Biochemist: How does a nanobody grip a site that mixes greasy side chains with strand backbone needing hydrogen bonds? The target is a phospholipase/carboxylesterase/thioesterase domain-containing protein from Actinomycetota.

Target sequence: MIRELGFPDRETFTASYERASAWLDGLDFPPERTVIGGFSQGAVMSYALGLGADRPRPAGILALSGFVPTVGGFTLDLERPLPPIAIGHGTYDPVIGVDWGRQARERLEAVGADVLYREYPLPHTIDPGFLAELQHWIQQTFSAGSSAPAASREPS

Starting nanobody: QVQLVESGGGSVQAGGSLRLSCAASGSTYIILLMGWFRQAPGKEREGVAALFVFGGGTYYANSVKGRFTVSLDNAKNTVYLQMNSLKPEDTALYYCAAQTFDFFILGLFYSFNYWGQGTQVTVSA

Computed backbone of the complex, before any changes:
């Protein structure tokens, strides 16, 4: 079942957010030096974890085919300096309409975020051309060396 | 769902070479990173090499730089680890791993959410 890959079935936004927050806090590394990213619901969670008022600012946010969440009891902090943000969206996405990507861009640019934004003529999927561009964006967002990092714990 | 199957392990004398293969199947279009990890008996699993599937950087542990090369055959969804100038300390169970675009962390630590079964590499003195 595909929905078992990113989130457990029937979990609410708040339960998923708290689980992901706890997982990130258990990693022994500076959250300010990480890029958080995802596709669809993972993109929504990446905005939540990267922009949430109770979360440290990451080095970057990479959001593919998602939206900035509005959820009762959850608060964004858009008053602090924001990290660089990359956004990609299919123009005829039937699951999460492209207007959500456009609104995320508009909202974040309005508060001064540096946004790399791309649309492509695809449905709910990821453009291979944009993925190639994202490799350069990731490198520019980090000054990280070429050493391979240690693996984190296996999820699932 | 992504499935990873390693092959190419075996026994070799010090100074020799081996080439490991890892074939990915299933929903491979969502793979962002592929890499190799190893675990020697009584030791923690450690990263060996990794690459971004759609281009960009390759990464190596300091202990293998200049001796190991990671590469990708996109048409076959297969990542390779060419291991040259092998040493007894390279003896380990080698795992292929992948990270998908669903949700990921990049930085000092890279998350990997799919793992193969492992293939044994034994290097005799």

Structural biologist: Its CDR3 loop pairs with the backbone of target Val35, Gly37 and Phe39 while reaching toward nearby helices. All structures are predicted, and each substitution's effect is computed rather than measured. Numbering is sequential, with no antibody scheme.

Biochemist: What happens with binder phenylalanine 52 to valine and phenylalanine 112 to isoleucine?

Structural biologist: Phe52 rests against target Gln135, while Phe112 grazes the target's tail. The modelled interaction gets much weaker, with no reliable placement of the binder. Lost aromatic bulk may matter at either position.

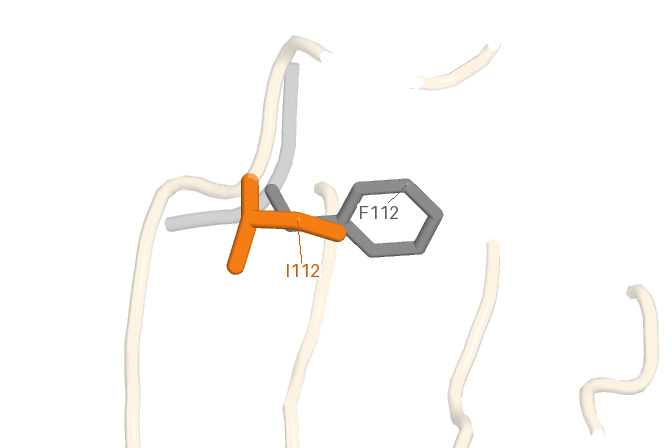
Phenylalanine 112 to isoleucine, with the old side chain gray and the new orange; target residues, blue in close-ups, are too distant to appear. These views use one predicted model apiece and draw its polar contacts as dashes; only those that persist from model to model count as bonds in the text.

Biochemist: And phenylalanine 101 to tyrosine with phenylalanine 109 to tyrosine?

Structural biologist: Phe101 contacts target Leu64, Ile126 and Leu131; Phe109 contacts target Phe29 and Ala150. This variant comes out behind in the prediction. Tyr101 keeps its partners, while Tyr109 trades Ala150 for target Leu27. A hydroxyl among hydrocarbons may be costly, but neither substitution is isolated.

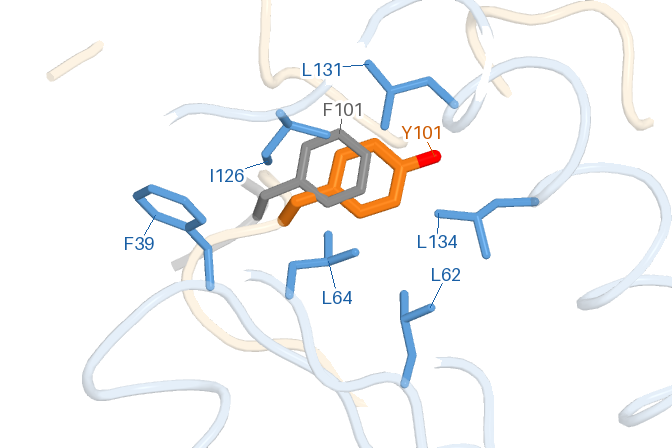
Phenylalanine 101 to tyrosine, near target Phe39, Leu64, Ile126 and Leu131.

Biochemist: What about phenylalanine 103 to valine with phenylalanine 104 to serine?

Structural biologist: Phe103 meets target Trp23, Ile36 and Leu49, and Phe104 covers target Gly37, Gly38 and Leu62. The calculation strongly disfavors the pair and finds no dependable arrangement. Removing both rings probably strips away too much nonpolar packing.

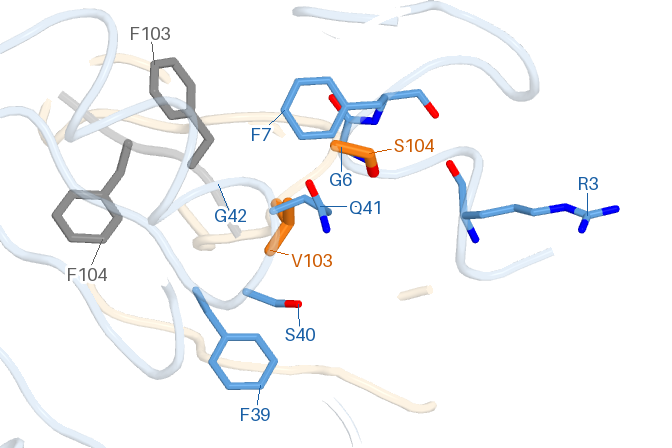
Phenylalanine 103 to valine and phenylalanine 104 to serine, overlaid on the earlier pose near target Phe39, Ser40, Gln41 and Gly42.

Biochemist: Tyrosine 59 to serine with leucine 106 to phenylalanine?

Structural biologist: Tyr59 lies against target Ser146 and Ser147, and Leu106 against target Ile138 and Phe142. The prediction is essentially unchanged, so the starting design remains the current lead. Ser59 hydrogen bonds to the backbone of target Ala148, and Phe106 keeps leucine's partners. Both may be tolerated here, or their effects may cancel.

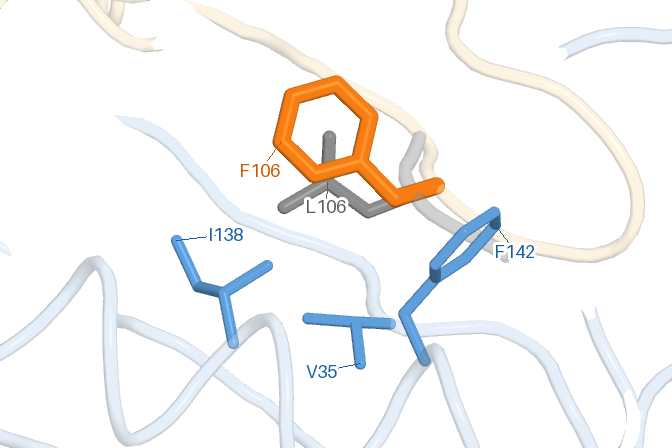
Leucine 106 to phenylalanine, beside target Val35, Ile138 and Phe142.

Biochemist: How about valine 53 to threonine with aspartate 102 to glutamate?

Structural biologist: Val53 has no persistent target contact, and Asp102 pairs backbone to backbone with target Phe39. The modelled interaction gets stronger, and both substitutions enter the current lead. Glu102 keeps that hydrogen bond as the binder shifts, bringing its Phe54 against target Gln135. The contacts offer no clear explanation.

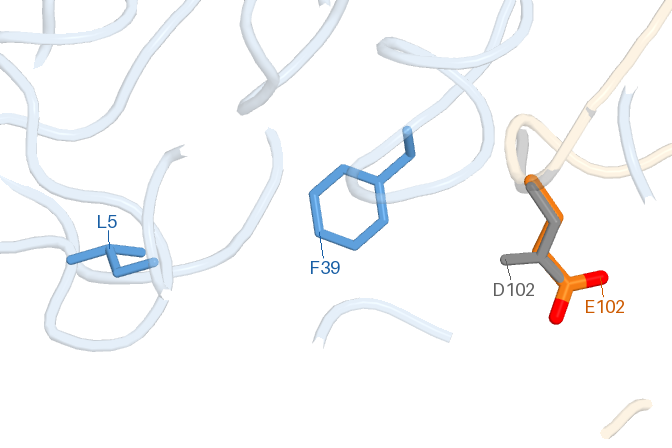
Aspartate 102 to glutamate, near target Leu5 and Phe39.

Biochemist: What does phenylalanine 103 to tyrosine do?

Structural biologist: In the current lead, Phe103 sits against target Ile36 and Leu49. Tyrosine falls far behind in the prediction, with no trustworthy pose. Only a hydroxyl is added, suggesting that this pocket lacks the room or a polar partner for it.

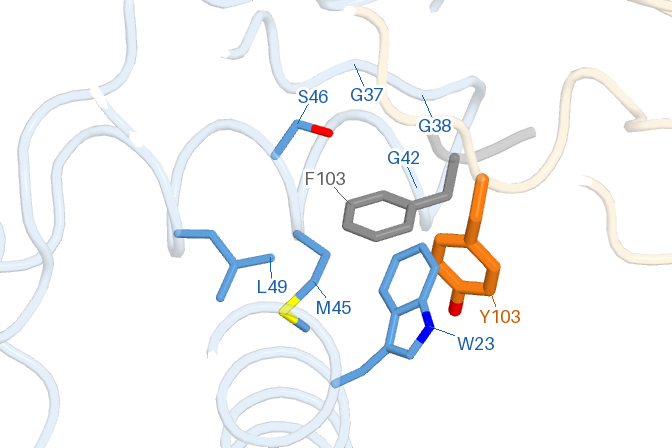
Phenylalanine 103 to tyrosine, among target Trp23, Gly42, Met45, Ser46 and Leu49.

Biochemist: And glycine 56 to serine with leucine 106 to phenylalanine?

Structural biologist: Gly56 brushes target Gln135, while Leu106 contacts target Ile138 and Phe142. The pair is heavily disfavored by the calculation. The binder shifts, Ser56 gains a backbone hydrogen bond with Gln135, and Phe106 adds packing against target Val35. Extra contacts apparently need not mean a better fit.

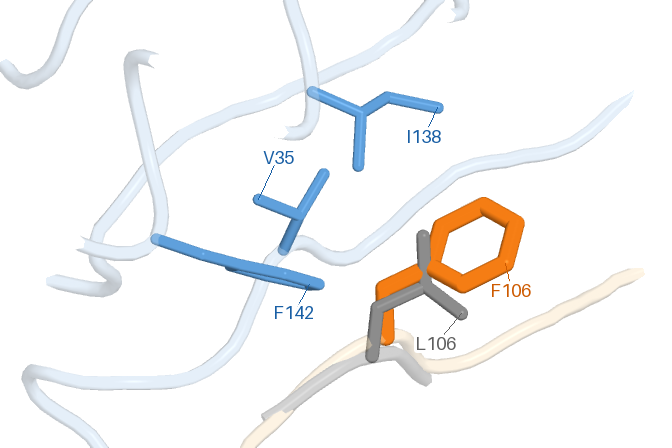
Leucine 106 to phenylalanine, with target Val35, Ile138 and Phe142.

Biochemist: What about reverting glutamate 102 to aspartate?

Structural biologist: Glu102 bonds to target Phe39 through its backbone. The variant comes out about level, so the current lead keeps glutamate. Aspartate makes the same bond, which suggests that Thr53 supplies the earlier gain, perhaps indirectly through loop shape.

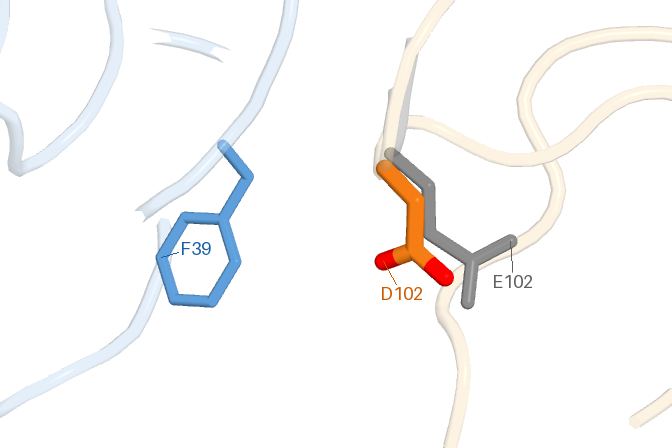
Glutamate 102 to aspartate, beside target Phe39.

Biochemist: Phenylalanine 101 to methionine with glycine 107 to arginine?

Structural biologist: Phe101 nestles among target Leu64, Ile126 and Leu131; Gly107 skims target Arg33, Thr34 and Phe142. The modelled interaction weakens sharply. Met101 loses Leu64, Arg107 meets target Phe29, and the binder moves. Poorer pocket filling or crowding at 107 could be responsible.

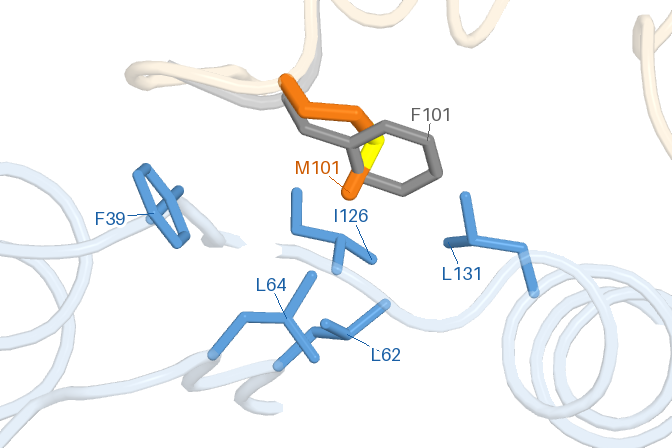
Phenylalanine 101 to methionine, among target Phe39, Leu64, Ile126 and Leu131.

Biochemist: What does leucine 106 to phenylalanine do alone?

Structural biologist: Leu106 bonds to the backbone of target Val35 and touches target Ile138 and Phe142. The variant lands far behind in the prediction. Those contacts persist, but the binder is displaced. The ring may fit awkwardly, though its tolerance alongside Ser59 in the starting design implies that context matters.

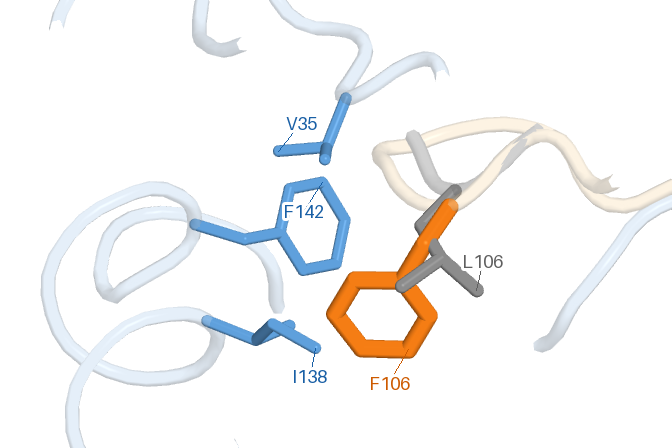
Leucine 106 to phenylalanine, next to target Val35, Ile138 and Phe142.

Biochemist: And phenylalanine 54 to tyrosine with phenylalanine 109 to arginine?

Structural biologist: Phe54 touches target Gln135, and Phe109 target Phe29. The calculation shows no real preference, so neither substitution is kept. In a shifted pose, Tyr54 meets target Leu131, while Arg109 retains Phe29 and forms a salt bridge with target Asp28. The cost of shedding water may offset that pairing.

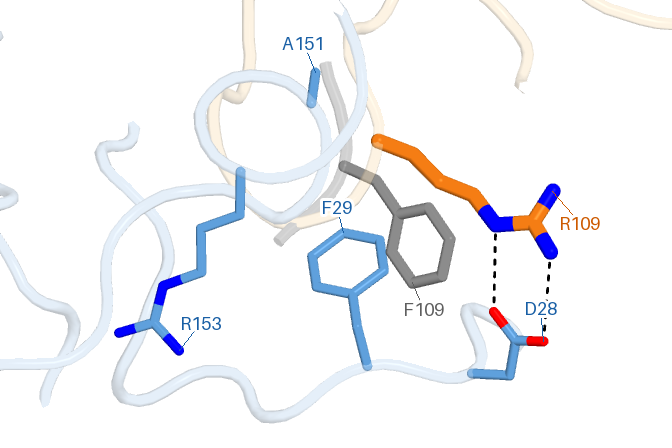
Phenylalanine 109 to arginine, near target Asp28, Phe29, Ala151 and Arg153.

Biochemist: How about phenylalanine 104 to threonine with serine 111 to tryptophan?

Structural biologist: Phe104 lies over target Gly37, Gly38 and Leu62, and Ser111 just reaches target Trp23. The modelled interaction becomes far weaker, and the binder's position is uncertain. Glycines leave space that a ring can cover, so losing Phe104 may hurt, but so might tryptophan's bulk.

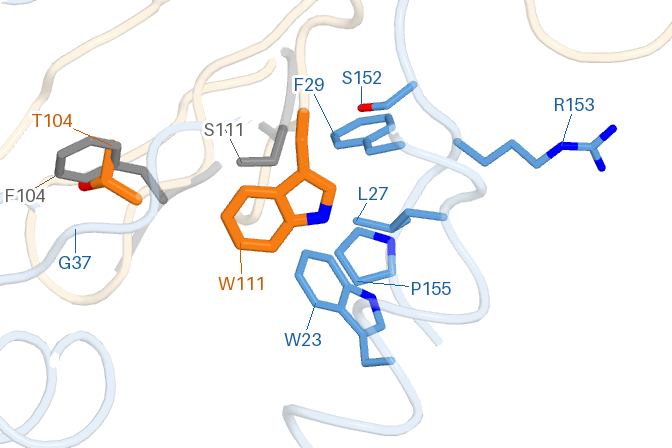
Phenylalanine 104 to threonine and serine 111 to tryptophan, with target Trp23, Leu27, Phe29 and Gly37.

Biochemist: Leucine 108 to proline?

Structural biologist: Leu108 leans on target Pro30. Proline is favored by the calculation and joins the current lead. It contacts target Phe29 and Arg33 instead, and its ring may steady the loop just beyond the paired strand.

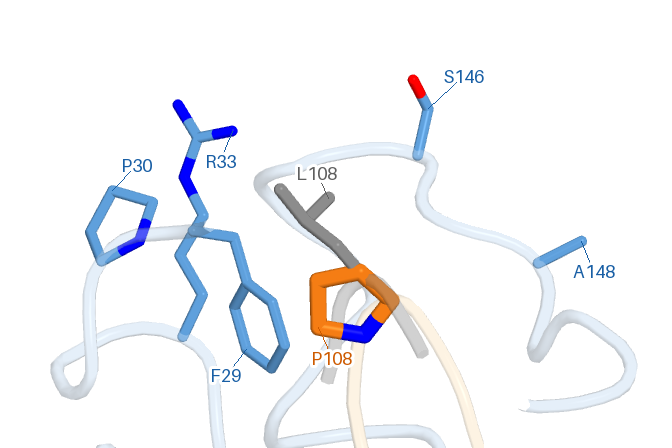
Leucine 108 to proline, near target Phe29, Pro30 and Arg33.

Biochemist: What about phenylalanine 101 to leucine?

Structural biologist: Phe101 still spans target Leu64, Ile126 and Leu131. The modelled interaction gets weaker. Like methionine, leucine keeps the backbone bond to target Phe39 but loses Leu64, so the ring probably fills this pocket better.

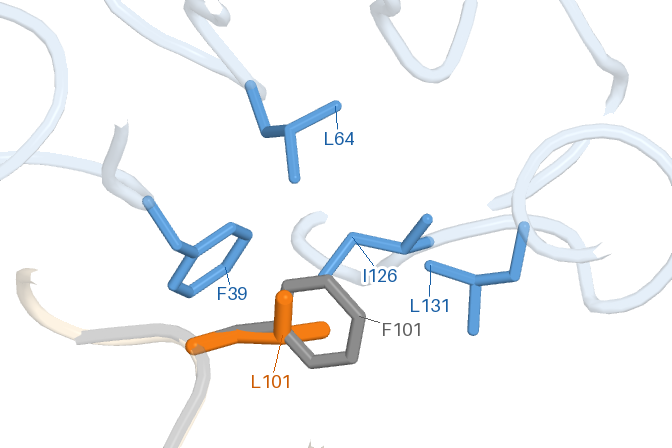
Phenylalanine 101 to leucine, among target Phe39, Leu64, Ile126 and Leu131.

Biochemist: And leucine 32 to isoleucine?

Structural biologist: Binder Leu32, in CDR1, makes no lasting target contact. The variant comes out far behind in the prediction. Ile32 makes none either, but binder Tyr29 loses target Phe39, while binder Phe54 gains target Ile138. Branching nearer the backbone might disturb how the loops are supported.

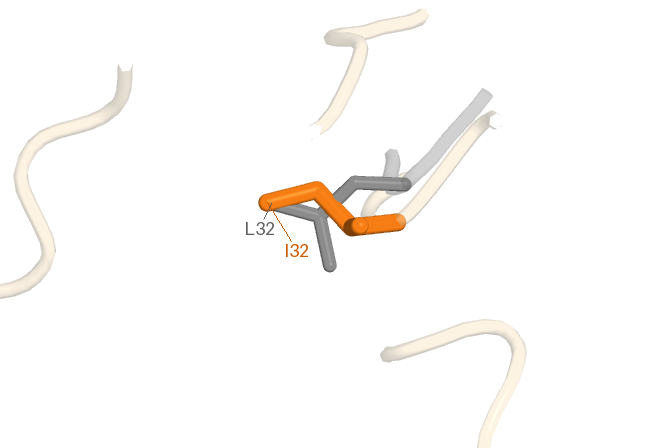
Leucine 32 to isoleucine, with no target residue near enough to draw.

Biochemist: Serine 111 to proline?

Structural biologist: Ser111 rests on target Trp23. The calculation disfavors proline here. It keeps Trp23 and adds target Leu27, yet binder Tyr29 again loses target Phe39. Restricting this backbone may alter the fit elsewhere.

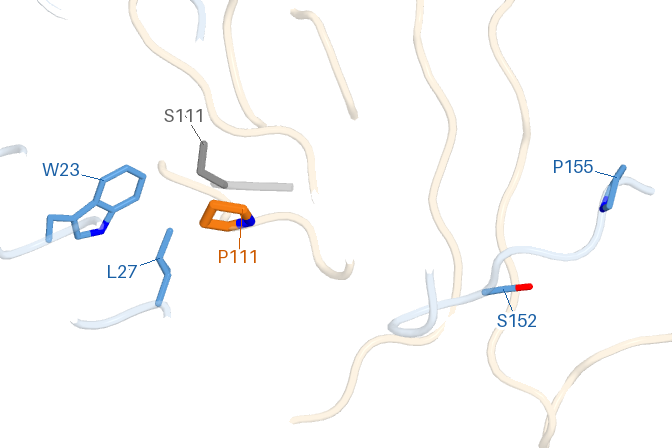
Serine 111 to proline, near target Trp23, Leu27, Ser152 and Pro155.

Biochemist: What happens with glycine 107 to serine?

Structural biologist: Gly107 lightly contacts target Arg33, Thr34, Phe142 and Ala150. The modelled interaction gets much weaker. Ser107 presses against target Phe29 and Thr34, while binder Pro108 loses Phe29. Consistent with the arginine variant, this turn may need glycine's small size or backbone freedom.

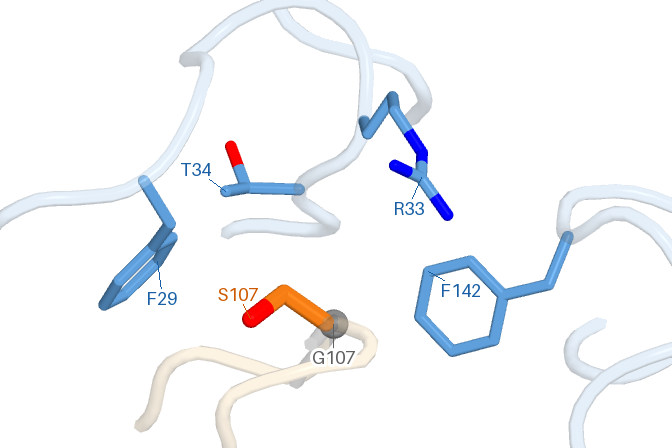
Glycine 107 to serine, among target Phe29, Arg33, Thr34 and Phe142.

Biochemist: Which design is best overall?

Structural biologist: The one carrying valine 53 to threonine, aspartate 102 to glutamate and leucine 108 to proline. It comes out far ahead of the start in the prediction, with moderate confidence in its interface.

Its sequence: QVQLVESGGGSVQAGGSLRLSCAASGSTYIILLMGWFRQAPGKEREGVAALFTFGGGTYYANSVKGRFTVSLDNAKNTVYLQMNSLKPEDTALYYCAAQTFEFFILGPFYSFNYWGQGTQVTVSA

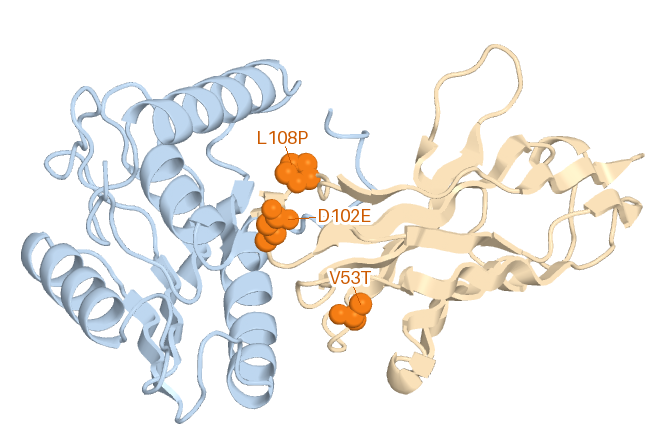
The whole final complex, with the target pale blue, the binder pale orange and side chains that differ from the start as orange spheres.

Biochemist: So what does this target want from a binder?

Structural biologist: The predictions favor a CDR3 strand that pairs with target Val35, Gly37 and Phe39 and carries well-fitted nonpolar side chains. On the binder, that means phenylalanine at 101 and 103, probably also at 104, and leucine at 106. Ile105 contacts target Trp23, Leu24, Thr34 and Ile36, though no variant tests it. They also favor glycine at 107 followed by proline at 108, with Leu32 and apparently Thr53 helping indirectly. Either acidic residue serves at 102, and positions 54 and 109 show some latitude.

They argue against shrinking the central rings or adding hydroxyls to them, enlarging 106 in this design, giving 107 a side chain, or placing proline at 111. An added hydrogen bond or salt bridge does not by itself promise stronger predicted binding.